# A minibinder against a DUF4783 domain

The target is a DUF4783 domain-containing protein from Bacteroidota.

Target sequence: MTFNEQDQVKIPDGISIAFKAGNAAELSKYMNSTVGVLLLDKEDFYKKNVAEAILNDFFTTYRTRDFIIRHQGAKSDAQYAIGILKTERGDFRVYFLLKKVGSELLIHTIRIEAENGK

Starting binder: MSKEEEVEFREVFNGIASGMTVKDLKKILPSFSEKSLKKILKEIKKVKKLPPGSLEIMSLRDKNGNLYYFIFYKDKKDGNVYINIYKEERLKNQ

Modelled complex:
């Protein structure tokens, strides 16, 4: 059964670790040169270094405490995950999308939305 | 406090999205406003124009505040856009 493990591209553990740590610099290592970022109702495309700065500001402001993957999957050459980012200022739904660029699996989209309701 | 961490993703739909109309989406998603259904349609059309193998995710709340996730992908073999729709449901812990 050698094909299943090697044929299935999986999301790097470093991404979840970076979210959990609130470490935007580490997260940026997995980003494409241009990344779509939706953050609290504002959505745009940013160069990687700008996306890093935006996320660093968010992580610093909200003080990340934990990150829990709720669901992940793969379609074609893309991988995605949906999770909950727990912070001192509430919980956020996070999803991110990775696509292959050459031999690397890079983040193309990050969306962070407030968890409304209780 | 633990109730907020227990959720289930219930699959609402999995299938071809290319060529869907607002009426088609309304049958699948009766609790959504027409404005929201048009947003879904716009995303389907956007993904249709992307390279094969592309995947996009969005989320929307229905009129009742229930959260849904939409995973769109353009199939590499047939070039159609497919959609997986999940409803997030909070599990009752007590």
């Amino acid at each position: 059964m050698t094909f299943n493990e090697q044929d299935q591209v999986k999301i790097p553990d470093g991404i979840s670790i970076a979210f959990k740590a609130g470490n935007a610099a580490e997260l940026s290592k997995y980003m494409n040169s241009t990344v779509g970022v939706l953050l609290l109702d504002k959505e745009d495309f940013y160069k990687k270094n700008v996306a890093e700065a935006i996320l660093n500001d968010f992580f610093t402001t909200y003080r990340t405490r934990d990150f829990i993957i709720r669901h992940q999957g793969a379609k074609s050459d893309a991988q995605y995950a949906i999770g909950i980012l727990k912070t001192e200022r509430g919980d956020f739904r996070v999803y991110f999308l990775l696509k292959k660029v050459g031999s690397e699996l890079l983040i193309h989209t990050i969306r962070i939305e407030a968890e409304n309701g209780k | 406090m633990s109730k907020e961490e227990e959720v289930e993703f219930r699959e609402v739909f999995n299938g071809i999205a290319s060529g869907m109309t607002v009426k088609d989406l309304k049958k699948i998603l009766p609790s959504f406003s027409e404005k929201s259904l048009k947003k879904i349609l716009k995303e389907i059309k956007k993904v249709k124009k992307l390279p094969p193998g592309s995947l996009e995710i969005m989320s929307l709340r229905d009129k009742n505040g229930n959260l849904y996730y939409f995973i769109f992908y353009k199939d590499k073999k047939d070039g159609n856009v497919y959609i997986n729709i999940y409803k997030e449901e909070r599990l009752k812990n007590q």

Every structure and binding outcome here is a computed prediction, not a measurement.

## The binder's strands opposite target K75, Y80 and Y95

Round 1 makes Y73→D + Y86→W in the starting binder, the first incumbent, or best design so far. Binder Y73, on the third strand, rests against target K75, while binder Y86, on the fourth, only grazes target H71 and Y80. Placed in the incumbent, the pair shifts predicted binding unfavorably and is dropped. The complex has no reliable model, so the new contacts are unknown. Aspartate may be a poor substitute for a ring lying along a lysine, or tryptophan may be too bulky.

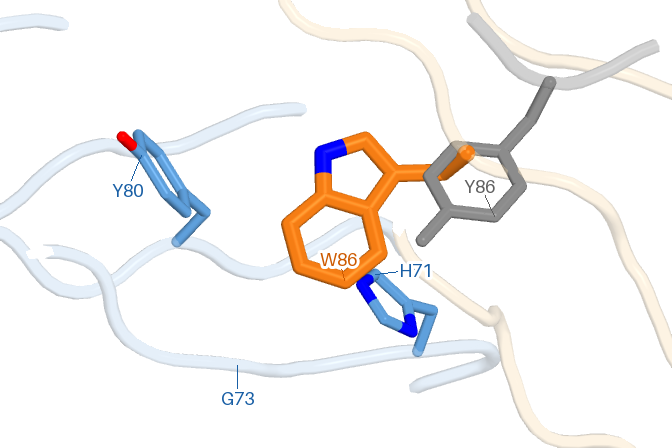
Binder Y86→W near target H71, G73 and Y80, with the old side chain gray, the new one orange and the target's residues blue. These views use one predicted model apiece and draw its polar contacts as dashes; only those that persist from model to model count as bonds in the text.

Round 2 tries S54→Q + L55→Y on the second strand. Binder S54 brushes target K99, and binder L55 nestles among target K75, A78, Y80 and L97. With these mutations, modelled binding worsens, and the incumbent stays. The binder cannot be placed with confidence. Tyrosine may overfill the space at 55, though its effect cannot be separated from the glutamine's.

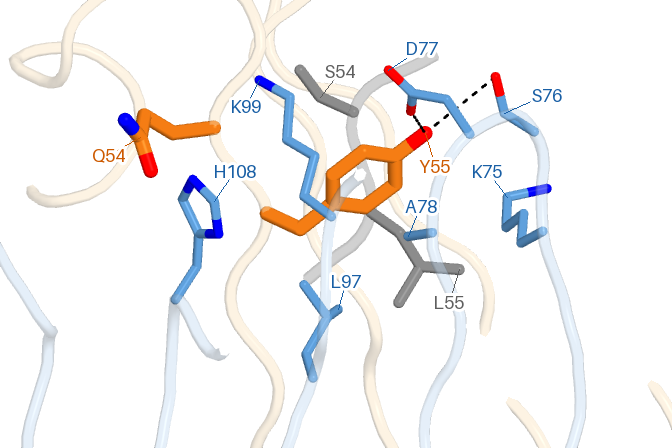
Binder S54→Q + L55→Y, with target residues including K75, A78, L97 and K99.

Round 3 brings Y69→I + N84→D. Binder Y69 lies against target I82, R93 and Y95, while binder N84 just reaches target K75. The pair is likely a setback for predicted binding and is not kept. No trustworthy arrangement emerges. Tyrosine offers both a flat ring and a hydroxyl to this partly nonpolar, partly charged patch, and isoleucine offers neither, which may account for some of the loss.

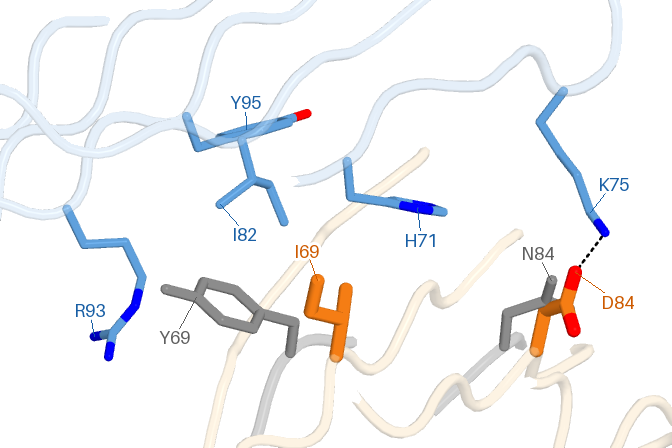
Binder Y69→I + N84→D, with target H71, K75, I82, R93 and Y95.

## Position 55 and the binder's loops

Round 4 makes L55→A + K76→Q. Binder L55 contacts target K75, A78, Y80 and L97, and the binder's loop residue K76 forms a salt bridge with target D77. In the incumbent, these mutations shift predicted binding favorably, and both are carried forward.

Binder A55 touches only target L97, and binder Q76 hydrogen-bonds to target D77. Elsewhere, binder I57 reaches target L97, and binder N14 and Y86 gain hydrogen bonds to target K75 and Y80, respectively. Binder E5 loses its salt bridge to target K86. A smaller residue at 55 may let its neighbors settle against the target, although either mutation could be responsible.

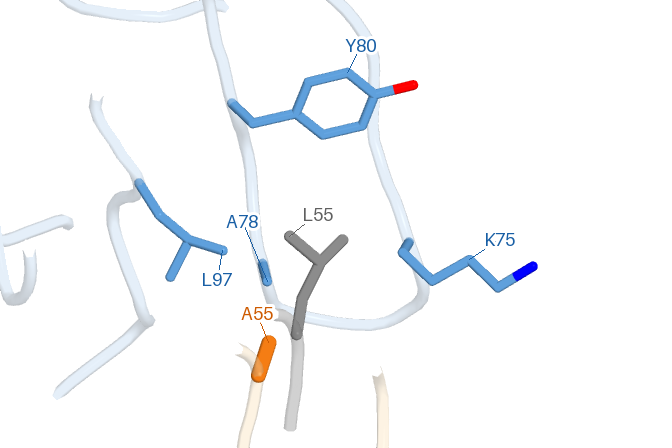
Binder L55→A, with target K75, A78, Y80 and L97.

Round 5 tests E5→L + Y73→Q. Binder E5 now has no consistent partner, while binder Y73 leans on target K75 and S76 and hydrogen-bonds to the latter. The computed consequence is much worse binding, so the incumbent stands. The model is too uncertain to show contacts. This round and round 1 both remove Y73, which suggests that its ring matters, but neither changes it alone.

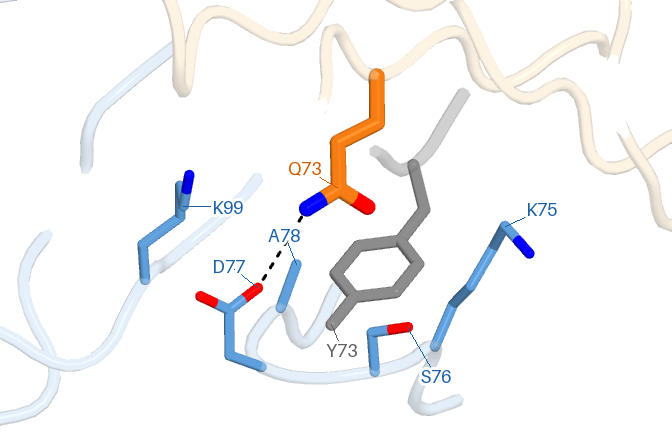
Binder Y73→Q, with target K75, S76, D77, A78 and K99.

Round 6 introduces A55→L + M58→F. Binder A55 rests on target L97, and binder M58 skims target Y95 and R111. The prediction makes this a likely setback, and the pair is discarded. Binder L55 meets target Y80 and L97, while F58 only grazes target Y95. Binder I57 loses target L97, and binder N14 and Y69 lose their hydrogen bonds to target K75 and R93. Some gains of round 4 thus disappear, as if leucine props the surfaces apart.

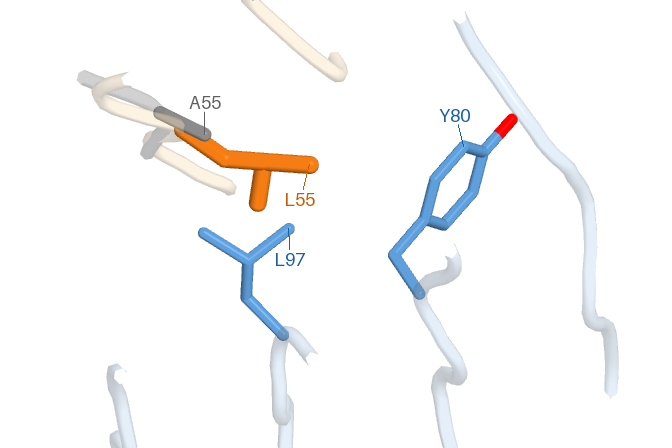
Binder A55→L near target Y80 and L97, with the old binder laid onto the new pose.

## Contacts with target Y80, R93 and D77

Round 7 makes the single mutation Y86→I. In the incumbent, binder Y86 presses against target H71 and Y80 and hydrogen-bonds to the latter. Placed there, isoleucine shifts modelled binding favorably and joins the incumbent. It keeps only the packing against target Y80. The shorter contact list does not explain the gain, but a compact nonpolar side chain may fit that ring better. A hydrogen bond can also be worth little when its partners must give up water to form it.

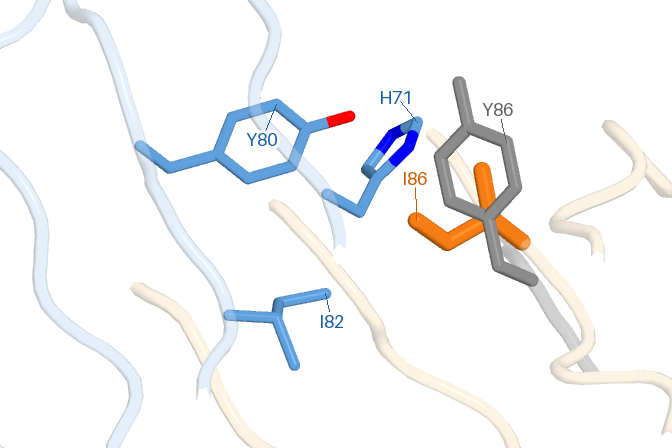
Binder Y86→I, with target H71, Y80 and I82.

Round 8 tries L67→I + Q76→K. Binder L67 lies against target R93, and binder Q76 by now makes only glancing contact with target D77. For this pair, predicted binding improves, and the variant becomes the incumbent. Binder I67 keeps the contact with target R93, and K76 restores the salt bridge to target D77, although binder S59 loses a hydrogen bond to target Y95. The recovered charge pair is a plausible cause, with isoleucine's share unknown. It also hints that round 4 owed more to alanine than to glutamine.

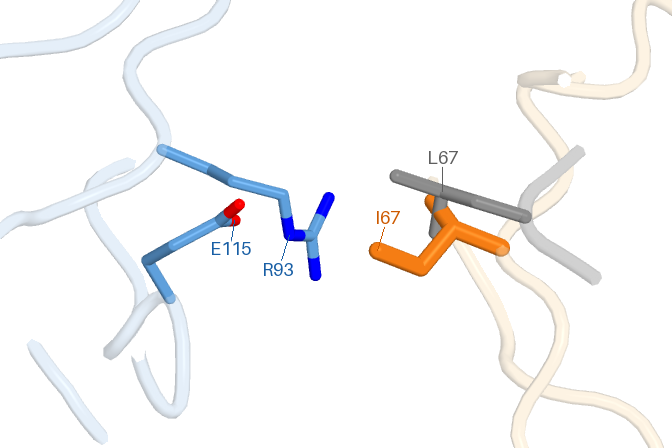
Binder L67→I, with target R93 and E115.

## The binder's second strand along target Y95 and L97

Round 9 makes I57→L alone. Binder I57 sits against target Y80, Y95 and L97 and has a backbone hydrogen bond with target R111. The mutation is likely a large setback for predicted binding and is rejected.

Leucine contacts target Y95, F96 and L97, giving up Y80 and the bond to R111. Binder S59 exchanges its backbone hydrogen bond with target Y95 for other hydrogen bonds to target Y95 and E113. Isoleucine branches next to the backbone and suits strands well, so moving the branch outward may disturb both the packing and the strand's alignment, even at the same size.

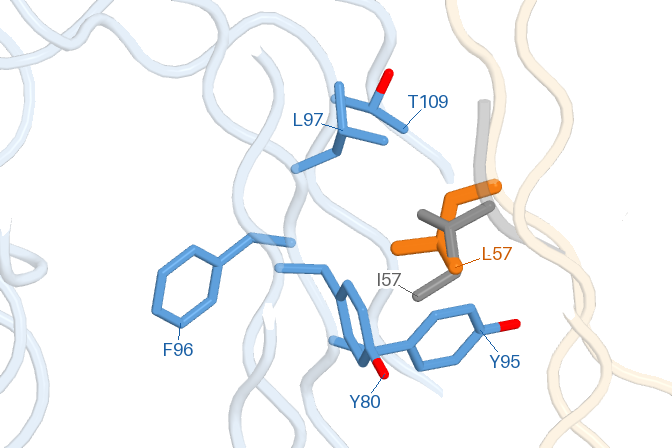
Binder I57→L, with target Y80, Y95, F96, L97 and T109.

Round 10 pairs I57→A + M58→F. Binder I57 spans target Y80, Y95 and L97, whereas M58 hardly meets target Y95 and R111. Set into the incumbent, the pair shifts computed binding sharply for the worse and is dropped. Binder A57 retains target Y95 and the backbone bond to R111, and binder F58 stays marginal. Binder N14 gains packing with target K75 and binder S59 a hydrogen bond to target Y95, apparently too little to replace the lost nonpolar contact.

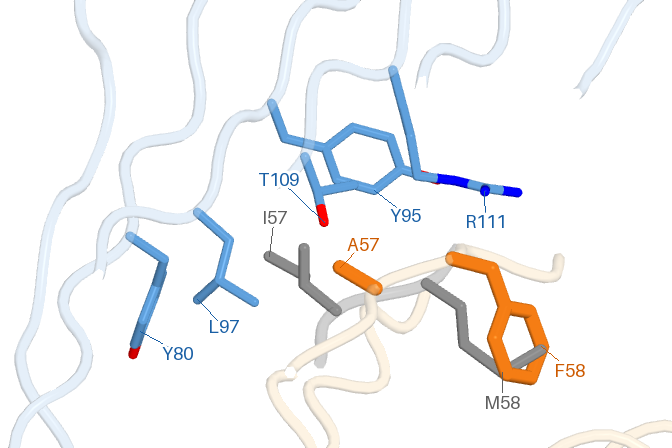
Binder I57→A + M58→F, with target Y80, Y95, L97, T109 and R111.

Round 11 isolates I57→A, shortening the side chain that meets target Y80, Y95 and L97. Here predicted binding worsens greatly, and the incumbent is unchanged. Alanine touches target Y95 and L97 but loses Y80 and the backbone bond to R111. Binder S59 loses its hold on target R93 and Y95, while new contacts appear, including binder A55 with target K99. Alanine at 57 is therefore enough for a large loss without F58, probably because it underfills the site.

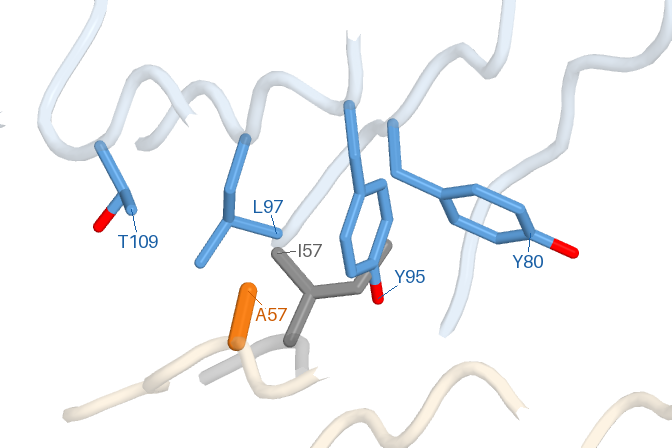
Binder I57→A, with target Y80, Y95, L97 and T109.

Round 12 tests E8→I + A55→L. Binder E8 has no stable contact with the target, and binder A55 touches target L97. By prediction, the pair is likely a major setback, and it is not kept. Binder I8 also finds no steady partner, while L55 reaches target K75, Y80 and L97. Binder F9 loses target I82, and binder I57 and S59 lose their backbone bonds with target R111 and Y95. Leucine seems to gain its contacts at the expense of the rest of the strand.

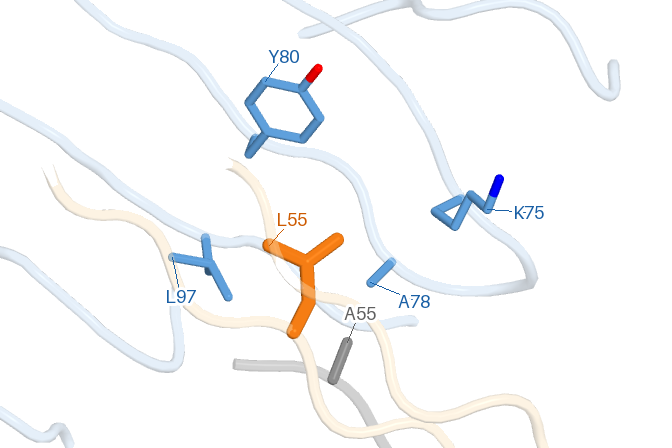
Binder A55→L, with target K75, A78, Y80 and L97.

Round 13 applies A55→L + M58→F to the current incumbent, where binder A55 meets target L97 and binder M58 brushes target Y95 and R111. In this setting, the pair shifts predicted binding very unfavorably and is discarded. Binder L55 contacts target K75, A78, Y80 and L97, and F58 merely skims target Y95. Binder S59 loses its hydrogen bond to target R93 and its backbone bond with Y95, despite gaining another bond to that tyrosine. Binder I86 slips from target Y80 to H71. Bulk at 55 is again the suspect.

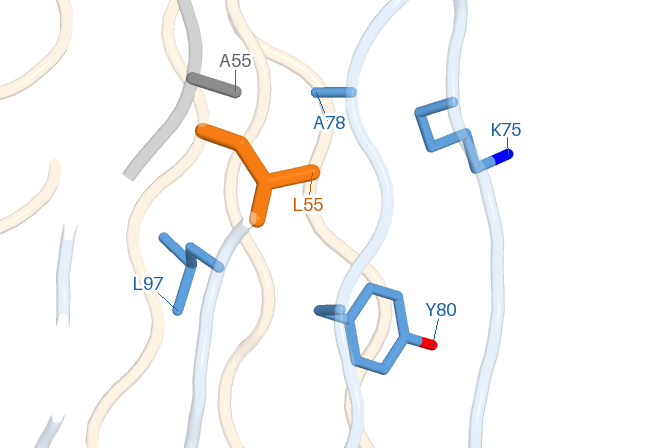
Binder A55→L beside target K75, A78, Y80 and L97.

Round 14 combines A55→L + I57→A. Both binder residues touch target L97, and I57 also engages target Y80, Y95 and R111. The modelled result is far weaker binding, so the incumbent remains. No dependable structure is available, but the outcome suggests that volume added at 55 cannot replace volume removed at 57.

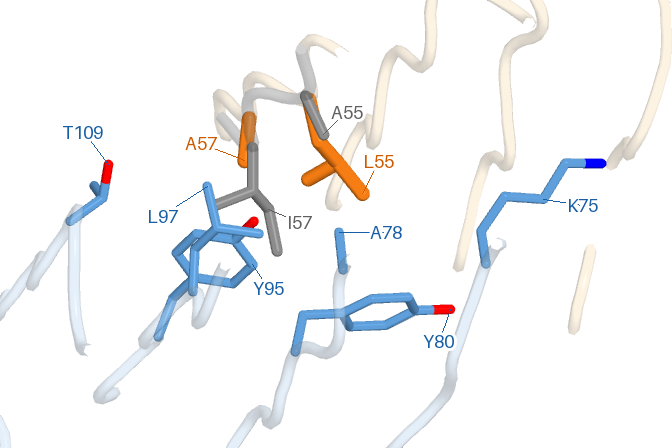
Binder A55→L + I57→A, with target residues including K75, Y80, Y95 and L97.

Round 15 makes I57→Y + R90→P. Binder I57 occupies the patch formed by target Y80, Y95 and L97, and binder R90, on the fourth strand, forms a salt bridge with target E115. The pair is likely a severe setback for computed binding and is dropped. The binder's placement is uncertain. Tyrosine may crowd the patch, while proline removes a charge and tends to disrupt strands, so either could be at fault.

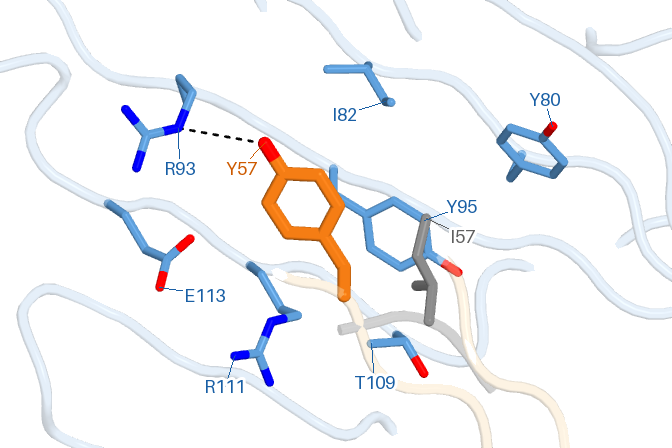
Binder I57→Y, with target residues including Y80, Y95, T109 and R111.

## The binder's aromatic residues around target I82

Round 16 tries F9→N + N84→K. Binder F9, on the first strand, covers target R70, H71 and I82, and binder N84 lightly touches target K75 and Y80. Added to the incumbent, the mutations shift expected binding strongly for the worse, and neither is kept. Binder N9 hydrogen-bonds to the backbone of target R70, and binder K84 to target Y80. Binder S59 loses its bond to target R93 and its backbone bond with Y95. The new polar contacts probably cannot repay the loss of the ring, though lysine may do harm of its own.

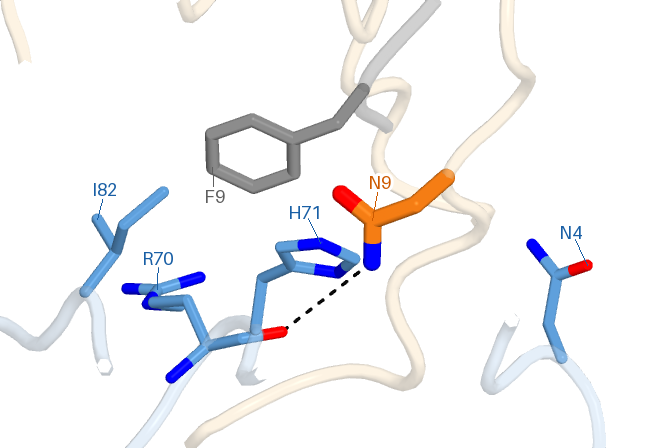
Binder F9→N, with target N4, R70, H71 and I82.

Round 17 brings Y69→L + E88→T. Binder Y69 rests on target I82 and Y95 and hydrogen-bonds to target R93, while binder E88 sits near the like-charged target E115. With this pair, predicted binding worsens greatly, and the incumbent stays. The new contacts cannot be assigned reliably. Removing a charge repulsion would ordinarily help, so the lost tyrosine is the likelier cause, in line with round 3.

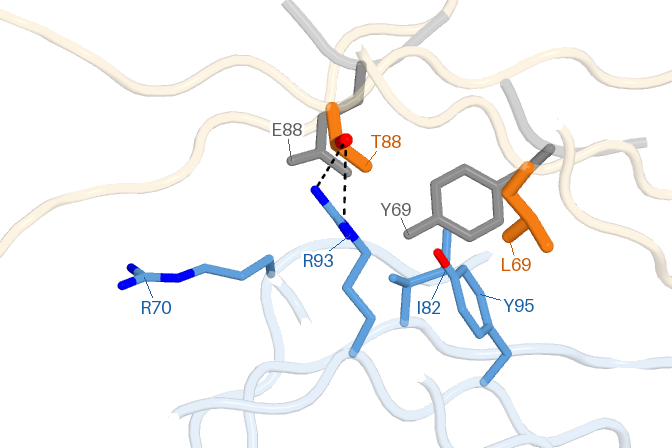
Binder Y69→L + E88→T, with target R70, I82, R93 and Y95.

## The whole interface

The best design is the incumbent from round 8, which differs from the start by L55→A + L67→I + Y86→I. Its predicted binding is far better than the starting binder's, and its interface is modelled with confidence.

Final binder: MSKEEEVEFREVFNGIASGMTVKDLKKILPSFSEKSLKKILKEIKKVKKLPPGSAEIMSLRDKNGNIYYFIFYKDKKDGNVYINIIKEERLKNQ

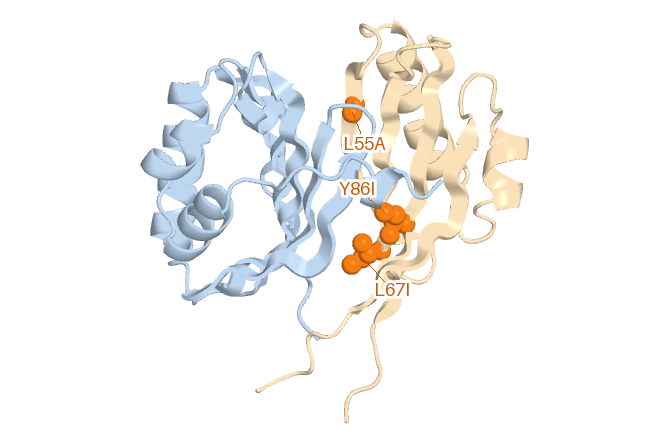
The whole final complex, with the target pale blue, the binder pale orange and the side chains that differ from the start as orange spheres.

The predictions favor a binder whose second strand lies close along the target, with backbone hydrogen bonds linking binder I57 to target R111 and binder S59 to target Y95. The clearest preferences, each tested alone, are for isoleucine over leucine or alanine at binder 57, against target Y80, Y95 and L97, and for isoleucine over tyrosine at binder 86, against target Y80.

Paired mutations suggest the rest. The predictions favor a small residue, alanine, at binder 55, and aromatic rings around it: binder F9 on target R70, H71 and I82, binder Y69 on target I82, R93 and Y95, and binder Y73 on target K75 and S76. The favored design also lays a nonpolar I67 against target R93 and pairs its positive K76 and R90 with target D77 and E115. The changes to avoid are enlarging binder 55, reshaping or shrinking 57, and replacing those rings with polar or aliphatic side chains. Variants that gain side-chain contacts while losing the second strand's backbone bonds are consistently predicted to bind worse.